# Tuning a helical minibinder against an ABM domain protein

A phenylalanine on one helix of the target sits among the aromatic side chains of our starting binder. Around it lie leucines, charged residues and loops. The target is an ABM domain-containing protein from Rhodobacterales, and the binder is a 93-residue minibinder that meets it mainly through helices 2 and 3.

Target sequence: MIIRIFQVTVHEGKEDEFRDFFLDTALPLMKRQDGLVSITPGLPRPESPQDFTMVMVWTDLGALRAFAGEDWRHAHIHADEANLVKARRLSHYELAESAS

Starting binder: NEEEEEDEGSEEGERRRLARLRRIIRRAKRMLRVARRRLRRARGKKAKKYRKAEKNLSYFITFLKDFERQGVGRRSLKSIEEVFRRKYRALYN

Predicted starting complex, target first:
């Protein structure tokens, strides 16, 4: 199983409007994906008040590619979105057996 | 026991899905222009409603452009079409 961590930093003062989109639009869209084992949305903490995350677990690479397409490894900021979001980051890990 | 049938269908399928996504993006951009026009004329509670819709739709369009650049899978496109129909199109008709 593959862990996919999506992170976004929004511009100062945009936190509330992005939170509305994040929870009411992005999250429901993601929950409808076949092969998505779990999704944990993260809202900002006071230490990083502009940062949002989605921590996802996908069944396999096939399911992830069916969702994200050929360029599934990368997150880029489009030129016309620079006024909406400040940064995006995307990372992937192999799910290890839980040990806690 | 090999079934290497439709490699052409895979590339053509991707091109068709991209075309459908771009149509949704164009419609969403048109709705954004309408929302912005209504916001300029709105007052009180209506102004707050249209401002919220304008921002949410702006983020949605940006979200869709990621799929346009990265490619769009069949299941992702289906979910995008459903969200667009339910959440945005009804608000502006």
């Amino acid at each position: 199983m593959i862990i996919r961590i999506f992170q976004v930093t929004v511009h100062e003062g945009k936190e509330d409007e992005f939170r509305d989109f994040f929870l009411d639009t992005a999250l429901p869209l993601m929950k409808r994906q076949d092969g998505l084992v779990s999704i944990t949305p993260g809202l900002p903490r006071p230490e990083s008040p502009q940062d949002f995350t989605m921590v996802m677990v996908w069944t396999d690479l096939g399911a992830l590619r069916a969702f994200a397409g050929e360029d599934w490894r990368h997150a880029h900021i489009h030129a016309d979105e620079a006024n909406l979001v400040k940064a995006r980051r995307l990372s992937h890990y192999e799910l290890a057996e839980s040990a806690s | 026991n090999e079934e290497e049938e439709e490699d052409e269908g895979s590339e053509e399928g991707e091109r068709r899905r991209l075309a459908r996504l771009r149509r949704i993006i164009r419609r969403a951009k048109r709705m954004l222009r309408v929302a912005r026009r209504r916001l300029r004329r709105a007052r009180g509670k209506k102004a707050k409603k249209y401002r919220k819709a304008e921002k949410n739709l702006s983020y949605f369009i940006t979200f869709l452009k990621d799929f346009e650049r990265q490619g769009v899978g069949r299941r992702s496109l289906k979910s995008i079409e459903e969200v667009f129909r339910r959440k945005y199109r009804a608000l502006y008709n």

Every structure and every change in binding here comes from computation, not experiment. Each mutant is made from the best design so far, the incumbent, and compared with it.

## 1. K87L

Lys87, on binder helix 3, only grazes the target's Asp24 and Thr25. The K87L mutant is predicted to be affinity-reducing, so the starting design stays.

The model cannot place this mutant on the target with confidence, which leaves no contacts to interpret. Leucine may simply be a poor substitute for a positive side chain beside an acid and a hydroxyl.

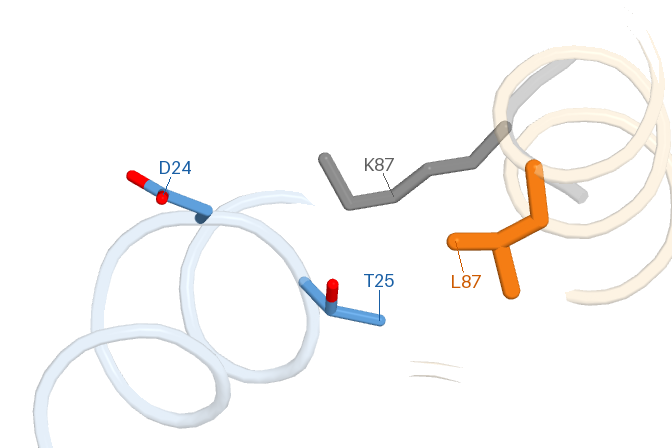
K87L beside target Asp24 and Thr25, with the old side chain in gray, the new one in orange and target residues in blue. Here and below, any dashes link polar atoms that lie close in one sampled model; the text goes by what most predictions agree on, which may be fewer bonds.

## 2. V83E

Val83, also on binder helix 3, makes slight contact with target Thr25. Its predicted classification is affinity-reducing, and valine is retained.

Again no reliable binding mode emerges. A new negative charge might be unwelcome here, but so slight an original contact explains little.

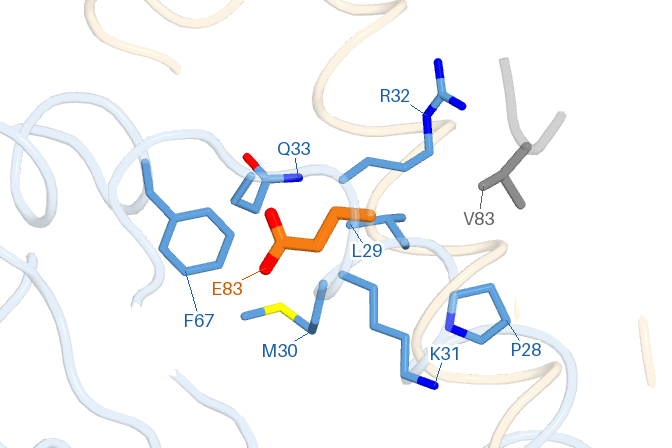
V83E laid onto the earlier design's pose, with target residues including Pro28, Leu29, Arg32 and Phe67.

## 3. Y59W

Tyr59, on binder helix 2, hydrogen-bonds to target Glu17 and rests against Glu17, Phe18, Phe21 and Leu84. Y59W pushes predicted binding upward, and this mutant becomes the incumbent.

Tryptophan keeps all those contacts and also reaches target Val10 and Val85. Its larger ring probably fills the hydrophobic pocket more completely while still offering a hydrogen-bond donor. Nearby, binder Lys55 gains a salt bridge to target Glu17, and binder Lys52 loses one to target Asp20.

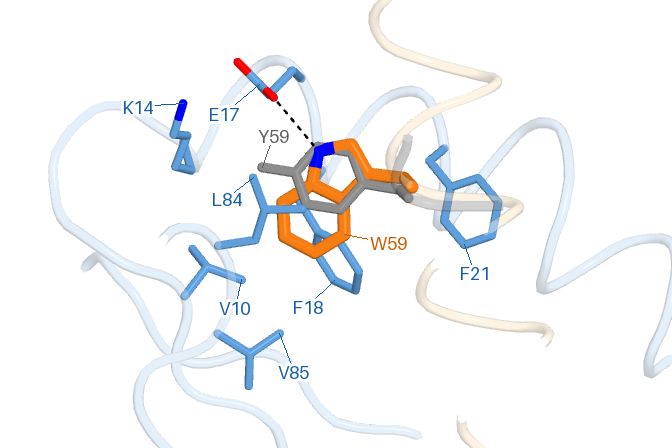
Y59W among target Val10, Glu17, Phe18, Phe21, Leu84 and Val85.

## 4. R75K

Arg75, on binder helix 3, lies against target Asp34. Predicted affinity following R75K is roughly maintained, and the incumbent keeps its arginine.

Lysine occupies the same place and forms a salt bridge with Asp34. Both side chains are long, flexible and positive, which presumably makes them interchangeable here.

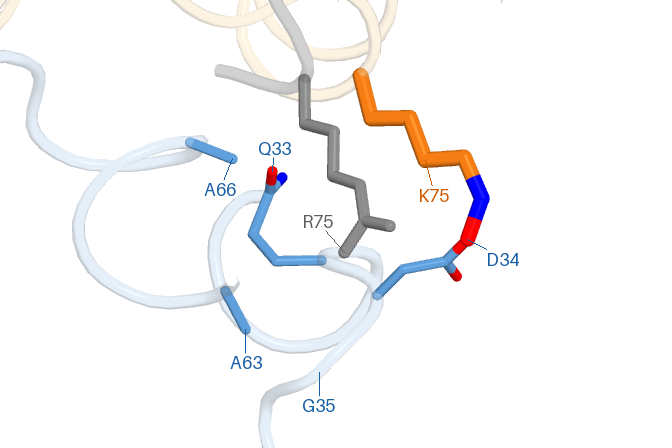
R75K near target Gln33, Asp34 and Ala66.

## 5. S76L

Ser76, on binder helix 3, touches target Phe67 and hydrogen-bonds to its backbone. In the model, S76L greatly strengthens the association, and Leu76 joins Trp59 in the incumbent.

Leucine packs against target Gln33 and Phe67, with a backbone hydrogen bond to Gln33. Burying a larger nonpolar surface against the aromatic ring likely outweighs the lost serine bond. Elsewhere, binder Gln70 gains a hydrogen bond to target Arg4, while binder Asp66 loses its salt bridge to target Arg88.

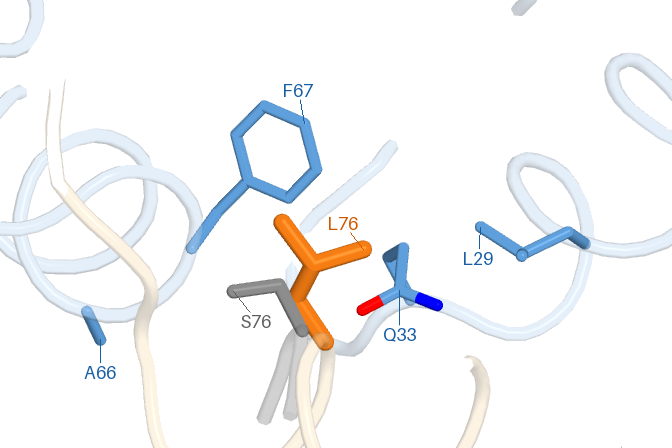
S76L with target Leu29, Gln33, Ala66 and Phe67.

## 6. R75Y

Binder Arg75 now hydrogen-bonds to the backbone of target Arg32 and leans on Gln33. R75Y is predicted to be strongly affinity-reducing, so arginine stays.

Tyrosine lies against target Asp34 and Ala66 instead, and binder Leu76 loses touch with Gln33. Since lysine was tolerated earlier, the position seems to prefer a flexible cation near Asp34 to a rigid, neutral ring.

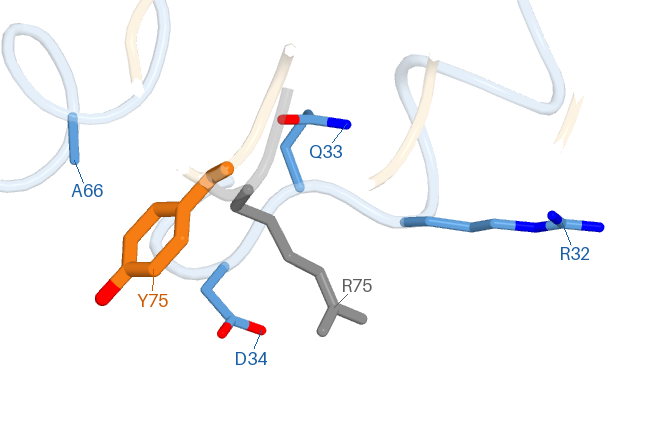
R75Y with target Arg32, Gln33, Asp34 and Ala66.

## 7. V72I

Val72, in the loop between binder helices 2 and 3, brushes target Phe67, Ala68 and Gly69. The computed verdict on V72I is a large loss of affinity, and the incumbent stands.

Isoleucine makes only marginal contact too, but the backbone hydrogen bond between binder Gly73 and target Phe67 disappears. The extra methylene may displace a closely fitted loop, though the side chain's own contacts do not explain so large an effect.

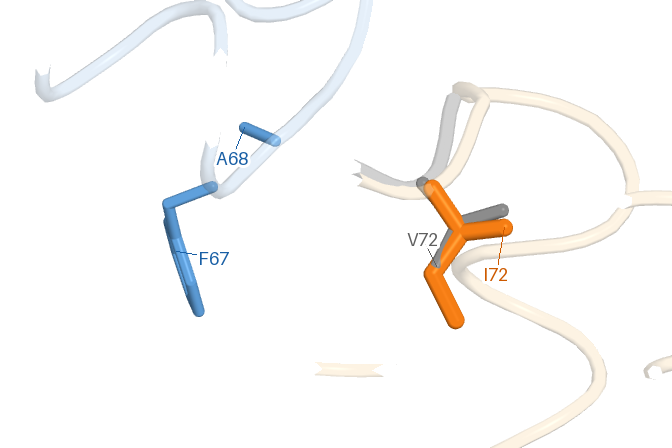
V72I next to target Phe67 and Ala68.

## 8. W59Y

Binder Trp59 spans the target pocket from Glu17 to Val10 and Val85. Restoring tyrosine, now with Leu76 present, pushes predicted binding sharply downward. Tryptophan is kept.

Tyrosine retains the Glu17 hydrogen bond but reaches neither valine, and binder Phe60 slips from target Phe21 to Thr25. This agrees with mutant 3 and suggests that the hydrogen bond cannot make up for a smaller ring.

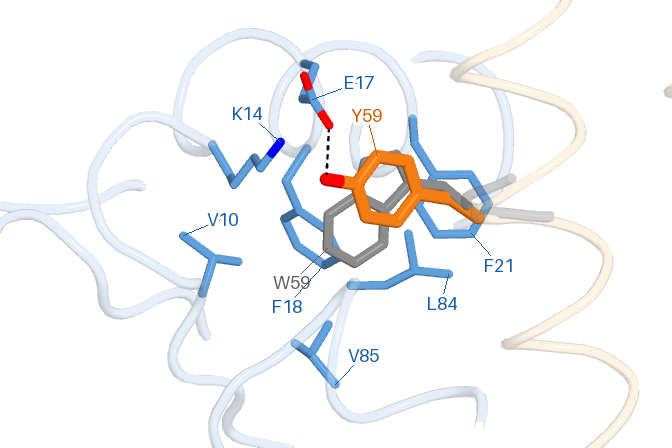
W59Y among target Val10, Glu17, Phe18, Phe21, Leu84 and Val85.

## 9. W59F

Besides filling that pocket, binder Trp59 donates a hydrogen bond to target Glu17. Predicted affinity following W59F decreases steeply, and the incumbent is unchanged.

Phenylalanine still touches target Glu17, Phe18, Phe21 and Leu84, but it misses the valines and has no side-chain donor. Binder Lys55 also loses its salt bridge to Glu17. What tyrosine and phenylalanine share is shorter reach, so size is the likeliest explanation for both.

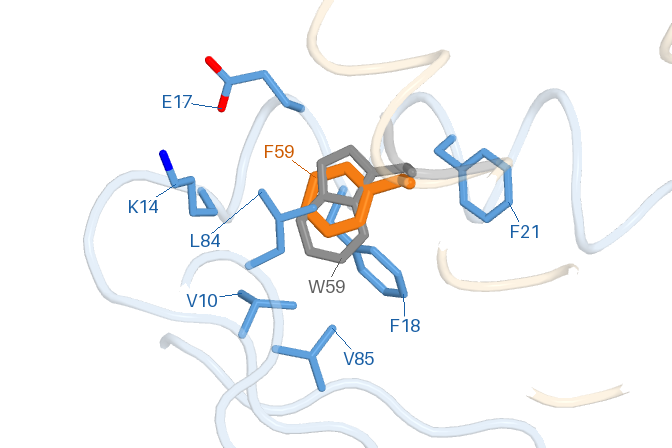
W59F with target Val10, Glu17, Phe18, Phe21, Leu84 and Val85.

## 10. S79H

Ser79, on binder helix 3, sits against target Leu29 and hydrogen-bonds to Gln33. S79H greatly weakens the modelled association, so serine remains.

Histidine hydrogen-bonds to target Arg32 and Gln33 and packs against Arg32, but it leaves Leu29. The ring is probably too bulky for the space serine occupies. Notice that an added hydrogen bond need not mean a better design.

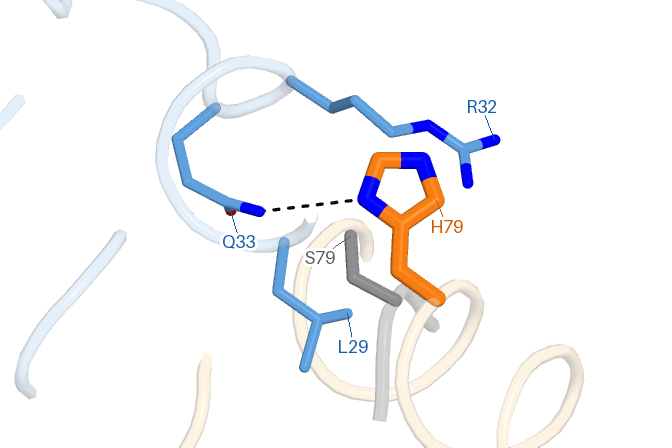
S79H with target Leu29, Arg32 and Gln33.

## 11. T62K

Thr62, on binder helix 2, contacts target Glu81 and has a backbone hydrogen bond with Arg88. T62K is expected to be strongly affinity-reducing and is not carried forward.

Lysine lies along target Glu81 and Val85, but brings its charge close to Arg88. That repulsion is a plausible cause, along with lost hydrogen bonds from binder Gln70 and Gly73. A nearby acid does not guarantee a good place for a cation.

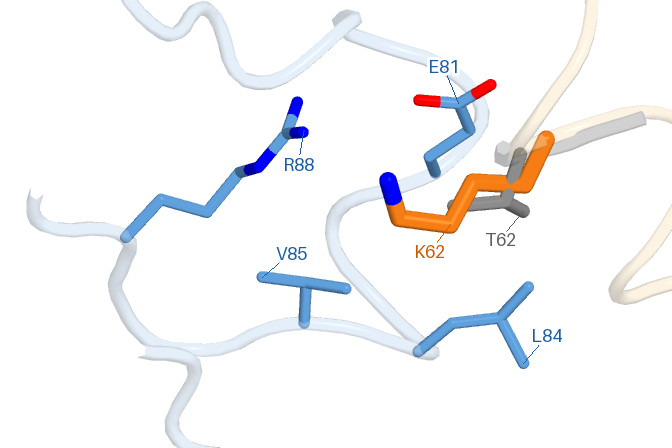
T62K with target Glu81, Leu84, Val85 and Arg88.

## 12. Q70S

Gln70, at the end of binder helix 2, hydrogen-bonds to target Arg4, pairs backbones with Asp71, and touches Asp71 and Trp72. The prediction classifies Q70S as strongly affinity-reducing, and glutamine is retained.

Serine bonds to the backbone of target Ala68 and keeps main-chain pairing with the loop, but no longer reaches Arg4 or Trp72. The position appears to need length as well as polarity.

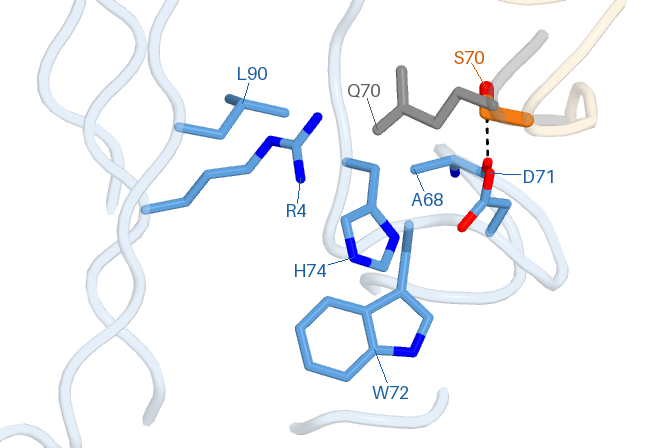
Q70S with target Arg4, Ala68, Asp71 and Trp72.

## 13. F63M

Phe63, on binder helix 2, packs against target Phe21 and Leu29. F63M moves predicted binding essentially nowhere, so the incumbent keeps phenylalanine.

Methionine holds on to Phe21 and trades Leu29 for Ala26. Hydrophobic bulk seems to matter more here than aromaticity. This mutant also loses the bond from binder Gln70 to target Arg4, so that bond alone is unlikely to explain mutant 12.

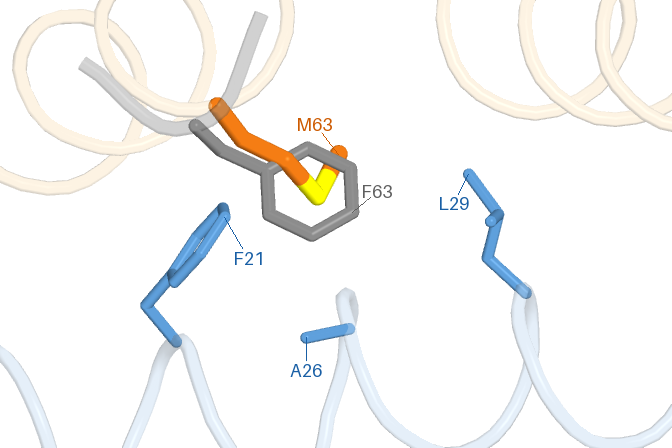
F63M with target Phe21, Ala26 and Leu29.

## 14. G73F

Gly73, in the binder loop, forms a main-chain hydrogen bond with target Phe67. Computed affinity following G73F decreases greatly, and glycine stays.

The new ring touches target Ala66 and Phe67, but the main-chain bond is gone, and binder Arg69 comes away from target His76. Glycine can adopt backbone angles that other residues resist, and it probably lets this loop lie close to the target.

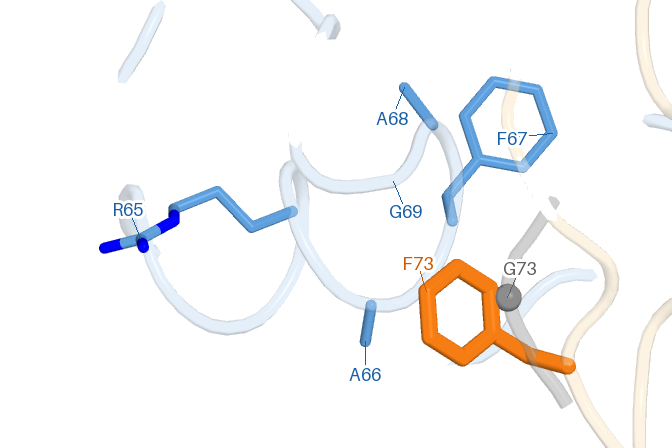
G73F with target Ala66, Phe67 and Ala68.

## 15. R69I

Arg69, on binder helix 2, rests against target His76. R69I weakens the predicted association, and arginine is kept.

Isoleucine touches both His76 and His78, while binder Leu76 loses contact with target Gln33. A short, branched hydrocarbon may suit this polar surface less well than arginine, though the local contacts give no clear reason.

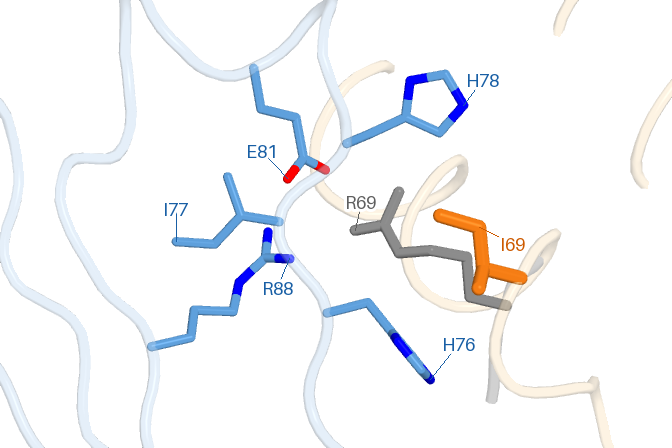
R69I with target His76, His78 and Glu81.

## 16. K55H

Lys55, on binder helix 2, lies against target Glu17 and forms a salt bridge with it. K55H is predicted to be affinity-enhancing, and this mutant becomes the incumbent.

Histidine keeps the packing and replaces the salt bridge with a hydrogen bond. Its less flexible side chain may cost less to hold in place. It may also sit more comfortably near target Lys14, whose charge was close to Lys55 in the starting design.

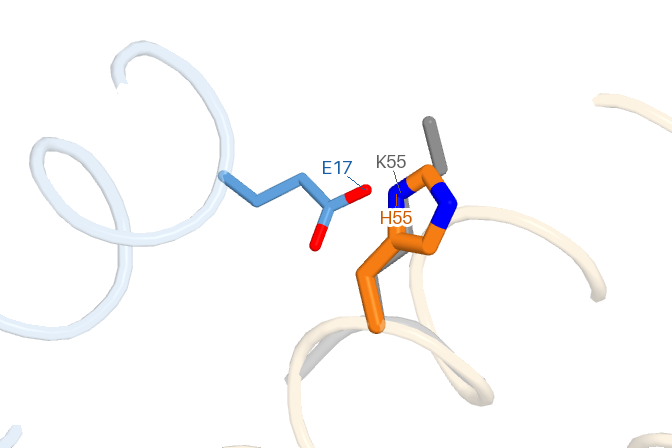
K55H beside target Glu17.

## What the target wants

The best design carries Y59W, S76L and K55H. It is predicted to bind far better than the start, with a confidently modelled interface.

Final binder: NEEEEEDEGSEEGERRRLARLRRIIRRAKRMLRVARRRLRRARGKKAKKYRKAEHNLSWFITFLKDFERQGVGRRLLKSIEEVFRRKYRALYN

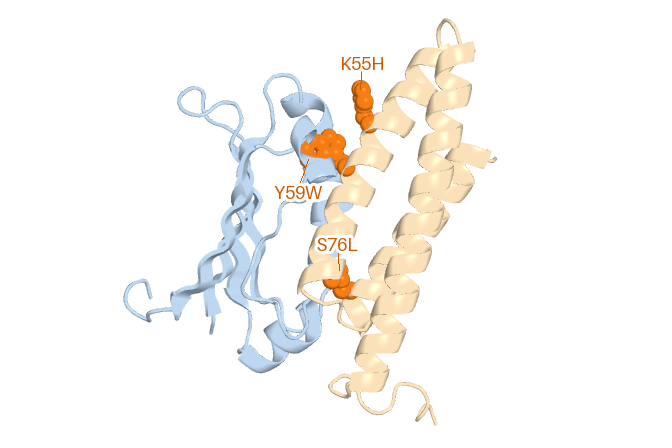
The whole final complex, with the target in pale blue, the binder in pale orange and side chains that differ from the start as orange spheres.

The predictions favor two hydrophobic anchors on the binder. Position 59 needs tryptophan's reach into the target pocket of Val10, Phe18, Phe21, Leu84 and Val85, and position 76 does much better with leucine than serine against target Phe67. Between them, position 63 accepts phenylalanine or methionine against target Phe21.

Around these anchors, the predictions favor polar side chains of the right length: histidine at binder position 55 for target Glu17, arginine at 69 by the target's histidines, and glutamine at 70. They also favor a flexible cation at 75 near target Asp34, a small serine at 79, and the original Val83 and Lys87.

The changes they disfavor on the binder are smaller rings at 59, a positive charge at 62 beside target Arg88, rings at 75 or 79, and extra bulk at Val72 or Gly73, where the loop meets the target's backbone.